Mutating a minibinder against a Clostridium nitroreductase

The target is a nitroreductase from Clostridium.

Target sequence: MNETLKNIRNRRSTRAFLPEQLNDTDVQDIIEAGIYSPSATNNQPWHFTVIQRKDIIDRLNDAFKNIASKSENEYIRRFADNEKFHVFYNAPTVVLVSGDKNNEAASVDCAAATENMCIAAESLEIGGCWIGLIAHLLNSEEGAEWVKELEIPEGFRQIHALCLGYKKIQVTNAPKRKENTVNYIK

Starting binder sequence: NMTEEEMVEILAKVYSKENIKEVLRQLEDGIDSKEYEEALKEIDKLSKKEALQLLIKYNPGFKDDQ

A model of the two together, with the target as the first chain:
Amino acid sequence: MNETLKNIRNRRSTRAFLPEQLNDTDVQDIIEAGIYSPSATNNQPWHFTVIQRKDIIDRLNDAFKNIASKSENEYIRRFADNEKFHVFYNAPTVVLVSGDKNNEAASVDCAAATENMCIAAESLEIGGCWIGLIAHLLNSEEGAEWVKELEIPEGFRQIHALCLGYKKIQVTNAPKRKENTVNYIK
Amino acid sequence: NMTEEEMVEILAKVYSKENIKEVLRQLEDGIDSKEYEEALKEIDKLSKKEALQLLIKYNPGFKDDQ
């Protein structure tokens, strides 16, 4: 099995990261993998905001937990009740993925880009985890000030985040794959 | 809205006990709970169902991160 197939099979969500920052070359390679993703009519409807400042990452987590504490959803409130919970699992690098709000394919294209970045990260022995929860903050009224501070361009909506960092704990076993998800027409 | 029991039953069909233990160990640094800490000290004694219940109780968003 070639290295690409190995990395696809081995990739897992990493939820425990070492505090050490990723080197610049590896981050650049991961982002480039996202940029080289296919997109509908080659519109490339994504914007990537790479955050490597711990103070900003922690402030984003605090802002998310403040929103979560006010949620009508009991499960969302539980995140705020857990003082040690961090929405980015304390990852040293967070990539916010934004999509052109006027492009109907943007969320699909951004998902493809994010998965390319996950595979590239795995090939560099870097852990990754998709974070959907942060969109609740960034697309809220309160989020408008964050979008401005993070210099996310106008005309984009926030899709999700990708956490990146060296793996503190290796996750070695894949969950069971569903049966009967493939048929052949020969 | 799915109950916690229903989530446990669905996840149990996909996750092995070893999968769940790996995730529980990953989450430890982000959970401030004596119950959780004590459960991890004897993690091998947990049944698969007990491990899933612990996971869902302390990381309700887990089902969305797969």

All structures and binding changes described here are computed predictions for each variant, not measurements.

Trial 1. In the starting binder, the first parent, Val14 to Ile and Gln26 to Pro lowered predicted affinity. Neither parent nor variant could be placed reliably on the target, so contacts offer no explanation. Proline lacks a backbone NH and may have disturbed the binder's second helix.

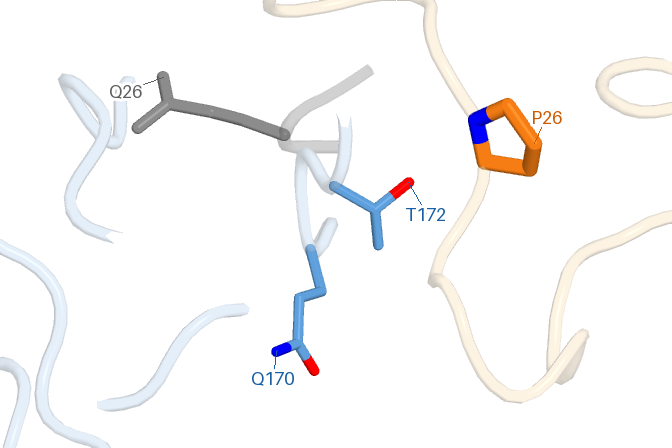
Gln26 to Pro near target Gln170 and Thr172, with the old binder laid onto the new pose (old side chain gray, new orange, target residues blue). These views use one predicted model apiece and draw its polar contacts as dashes; the text follows the consensus of the predictions, so the two can differ.

Trial 2. With Asn19 to Thr, Asp32 to Glu and Pro60 to Ile, computed binding went down. The binder's placement remained uncertain, leaving no contacts to interpret, and the starting design stayed the parent.

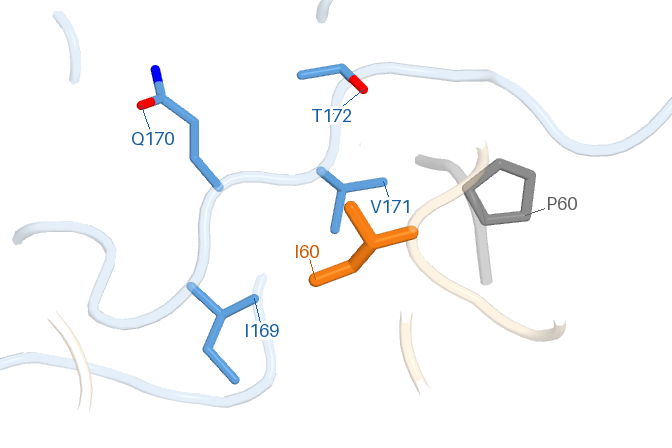
Pro60 to Ile near target Ile169 through Thr172, with the old binder laid onto the new pose.

Trial 3. Lys63 to Arg and Gln66 to Phe made the modelled interaction stronger, and a well-defined complex emerged. Arg63, in the binder's last helix, rested against target Tyr75. The terminal Phe66 packed on target Trp130, in a strand, while its backbone hydrogen-bonded to that residue's backbone and to target Ser13. Both side chains offer flat surfaces that suit aromatic neighbours, though their contributions could not be separated. Both were carried forward.

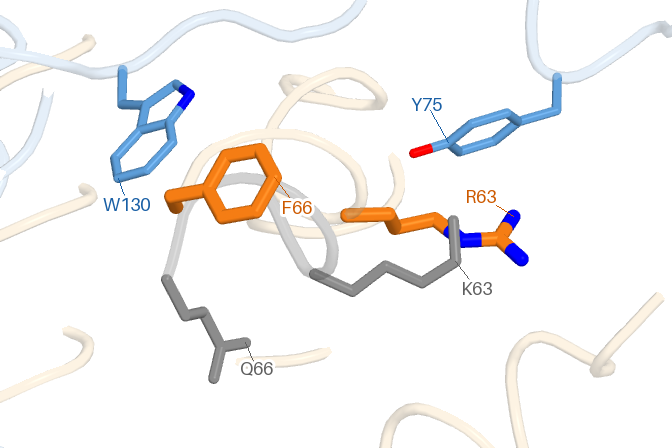
Gln66 to Phe and Lys63 to Arg, with target Tyr75 and Trp130.

Trial 4. Predicted affinity was higher after Val14 to Tyr and Asp32 to Pro. In the first helix, Tyr14 kept valine's backbone hydrogen bond to target Lys176 and its packing on Lys178, and added packing on Lys176. The binder's loop residue Asp32 had lain against target Lys84 and close to the like-charged Glu83, whereas proline only grazed Lys84. Relief of that repulsion may have helped, although binder Gly30 lost a backbone hydrogen bond to target Phe85. This variant became the parent.

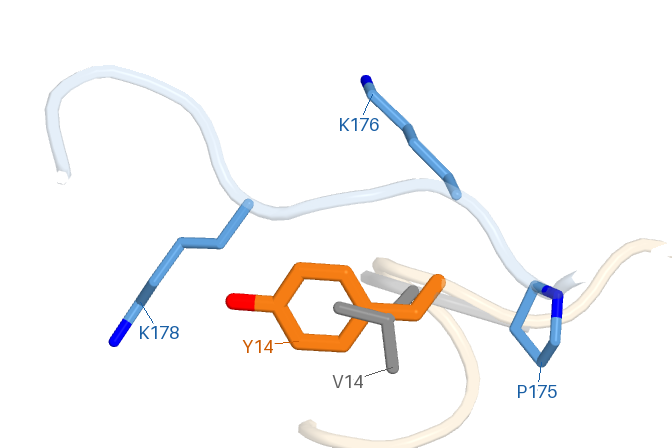
Val14 to Tyr, with target Pro175, Lys176 and Lys178.

Trial 5. Tyr14 to Lys and Tyr58 to Trp gave what was expected to be a weaker binder, so neither was kept. Lys14 lost the backbone bond to target Lys176 and the packing on Lys176 and Lys178, perhaps because a positive charge is unwelcome beside two lysines. In the fourth helix, Trp58 gained a backbone hydrogen bond to target Asn82, but binder Gly30 lost its own to that residue.

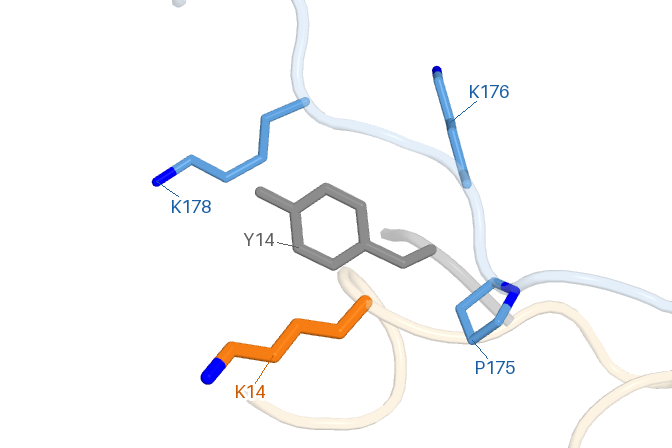
Tyr14 to Lys, with target Pro175, Lys176 and Lys178.

Trial 6. Asn19 to His weakened the modelled interaction and was dropped. In the second helix, histidine preserved asparagine's hydrogen bond to the backbone of target Asn173 and its packing on Pro175, and also packed on Asn173. These local contacts do not explain the decline, though binder Gly30 again lost its bond to target Asn82.

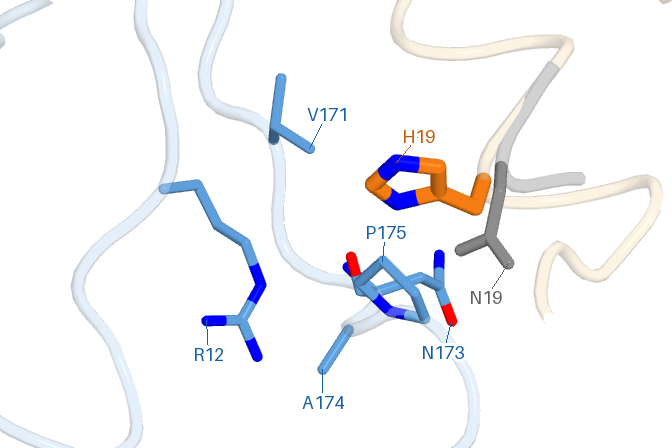
Asn19 to His, with target Arg12, Val171 and Asn173 through Pro175.

Trial 7. Asn19 to Met and Glu22 to Met sent computed binding sharply down, and the complex was no longer reliably defined. In the parent, both residues had hydrogen-bonded to a target loop, Asn19 to the Asn173 backbone and Glu22 to Thr172 and Asn173. Methionine's largely nonpolar side chain cannot replace such bonds, which probably accounts for the loss. The parent was retained.

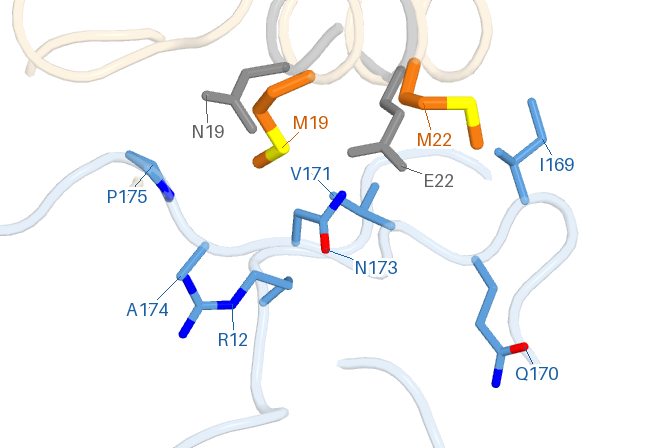
Asn19 to Met and Glu22 to Met, with target residues including Val171, Asn173 and Pro175.

Trial 8. After Glu4 to Gln and Glu22 to Asn, predicted affinity was lower. Gln4, in the first helix, packed on target Tyr75 but replaced the salt bridge to target Arg78 with a plain hydrogen bond. The shorter Asn22 still bonded to target Asn173 but gave up Thr172 and Val171. Lost charge, lost reach or both could have been responsible, and the parent kept its glutamates.

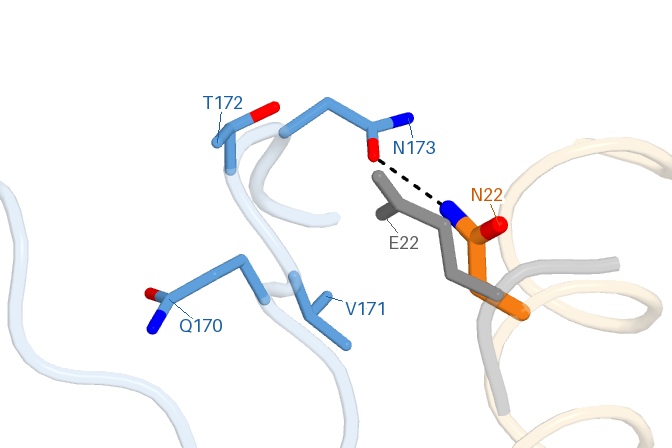
Glu22 to Asn, with target Gln170 through Asn173.

Trial 9. Computed binding fell with Phe62 to Lys, which was discarded. The parent's ring, in the last helix, had packed on target Arg15, while the variant had no dependable placement. Aromatic rings pair well with arginine, whereas lysine would be likely to repel it.

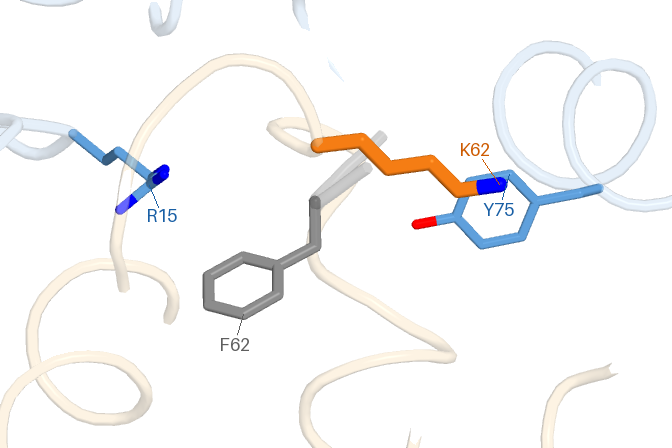
Phe62 to Lys, with target Arg15 and Tyr75.

Trial 10. Tyr15 to Leu and Pro60 to Glu made the modelled interaction much weaker, leaving the binder's position unresolved. The binder's loop residue Tyr15 had rested on target Pro175. Pro60, in the last helix, had packed on Arg78 and Phe79 of a target helix, with a backbone hydrogen bond to Tyr75. Losing either ring may have spoiled a close fit, and the parent was unchanged.

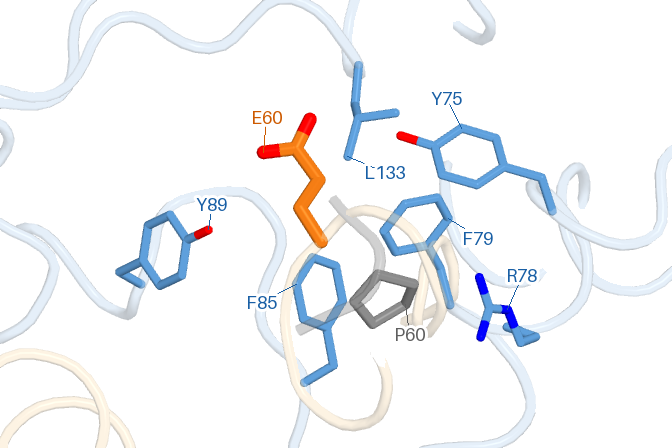
Pro60 to Glu near target Tyr75, Arg78, Phe79 and Phe85, with the variant laid onto the earlier design's pose.

Trial 11. Gly30 to Met produced a variant expected to be a far stronger binder. In the second helix, glycine had offered only a backbone hydrogen bond to target Asn82. Methionine kept it and packed on target Lys84, Phe85, His86 and Tyr89, so a flexible, greasy side chain apparently filled vacant space on this aromatic loop. Binder Gln26 also gained hydrogen bonds to the backbone of target Arg15 and Ala16, but these had appeared in the rejected variants of trials 5 and 8 too, making the new packing the likelier cause. Met30 was carried forward.

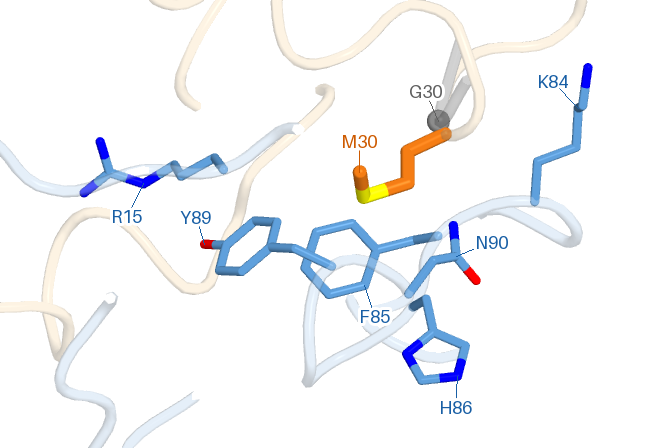
Gly30 to Met, with target Arg15, Lys84, Phe85, His86, Tyr89 and Asn90.

Trial 12. Lys13 to Glu left predicted affinity essentially unchanged and was not adopted. Both side chains, in the first helix, merely brushed target Lys176, presumably too remotely for the charge reversal to matter.

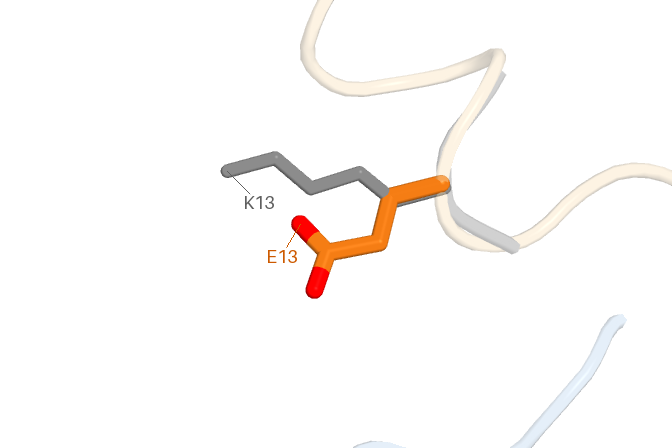
Lys13 to Glu, with no target residue close enough to be drawn.

Trial 13. With Ile56 to Tyr, computed binding held about steady. In the fourth helix, tyrosine packed on target Tyr75 and Arg78, which isoleucine had only skimmed, and binder Tyr58 and Asp64 gained hydrogen bonds to target Asn82 and Tyr75, respectively. Why the extra contacts brought no benefit was unclear, and the parent kept Ile56.

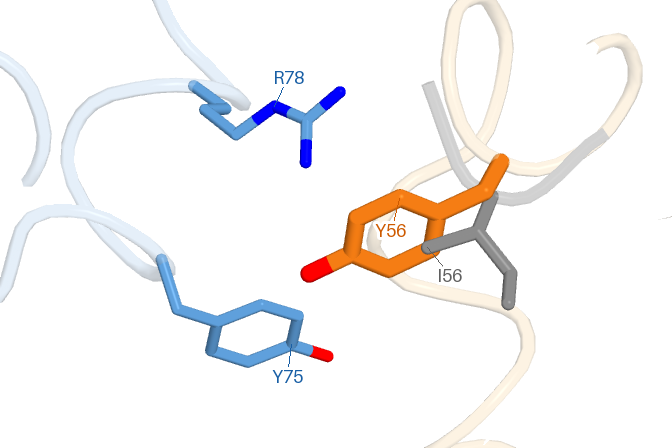
Ile56 to Tyr, with target Tyr75 and Arg78.

Trial 14. Tyr14 to Val, Tyr58 to His and Asp65 to Glu strengthened the modelled interaction. The restored Val14 kept the backbone bond to target Lys176, so tyrosine was not essential there, and His58 made only faint contact with target Phe85. In the binder's tail, Glu65 retained aspartate's salt bridge to target Arg15, hydrogen bond to Tyr89 and packing on Tyr89 and Cys129, and added packing on Arg15. Its extra length may have improved the fit, but no mutation was tested alone, and binder Glu4 and Glu22 also gained contacts. All three mutations entered the parent.

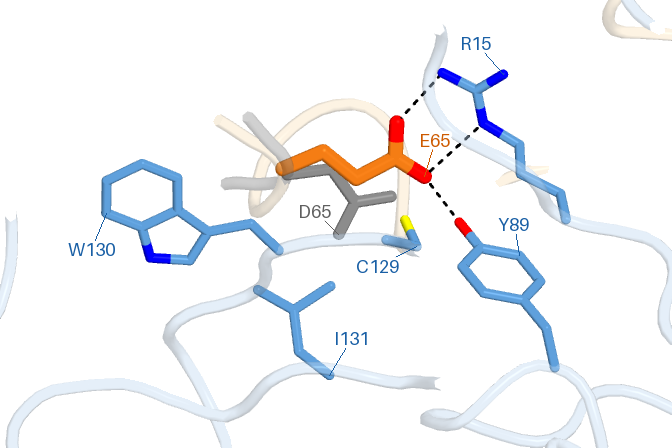
Asp65 to Glu, with target Arg15, Tyr89, Cys129, Trp130 and Ile131.

Trial 15. Asp29 to Gln, Met30 to Trp and Pro32 to Tyr left predicted affinity far lower, with no trustworthy complex. In the parent, Asp29 had formed a salt bridge with target Lys168, Met30 had nestled against Phe85, His86, Tyr89 and Asn90, and Pro32 had packed on Asn82. Removing the charge or crowding the site with large rings could each have done the damage, and none of the mutations was kept.

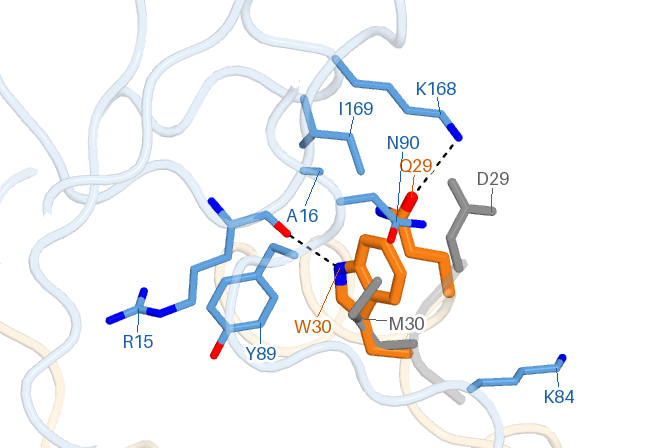
Met30 to Trp and Asp29 to Gln, with target residues including Lys84, Tyr89, Asn90 and Lys168.

The best design overall came from trial 14 and was predicted to bind far more strongly than the start. It carried Met30, Pro32, His58, Arg63, Glu65 and Phe66.

Final binder sequence: NMTEEEMVEILAKVYSKENIKEVLRQLEDMIPSKEYEEALKEIDKLSKKEALQLLIKHNPGFRDEF

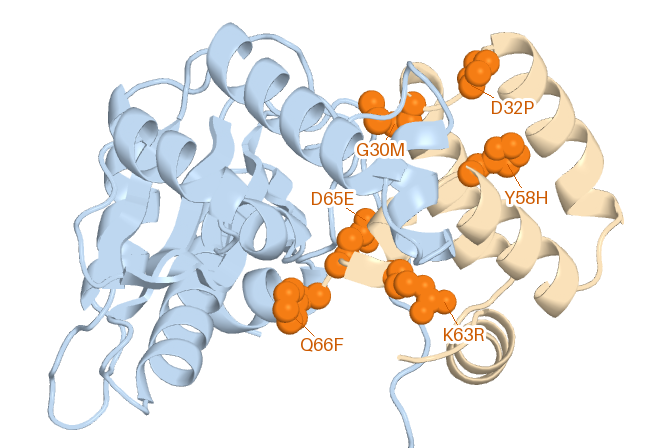
The whole final complex, with the target pale blue, the binder pale orange and side chains that differ from the start as orange spheres.

For this target, the predictions favor a flexible hydrophobic side chain at binder position 30, against target Phe85, His86 and Tyr89; methionine there gave the only large gain traced to a single mutation. They also favor rings and flat side chains elsewhere: binder Tyr15 on target Pro175, Pro60 on Arg78 and Phe79, Phe62 on Arg15, Arg63 on Tyr75 and Phe66 on Trp130. Acidic binder residues at 4, 29 and 65 pair with target Arg78, Lys168 and Arg15, respectively. Binder Asn19 and Glu22 supply hydrogen bonds to the target's Thr172–Asn173 loop, and Gln26 to the backbone of its Arg15 and Ala16.

The predictions argue against lysine at binder positions 14 and 62, beside positive target residues, and against replacing the polar pair at 19 and 22. An acid at 32, near target Glu83, and large rings at 30 and 32 also look best avoided, though these lessons come from combined mutations. Charge reversal at 13 and extra packing at 56 made little computed difference.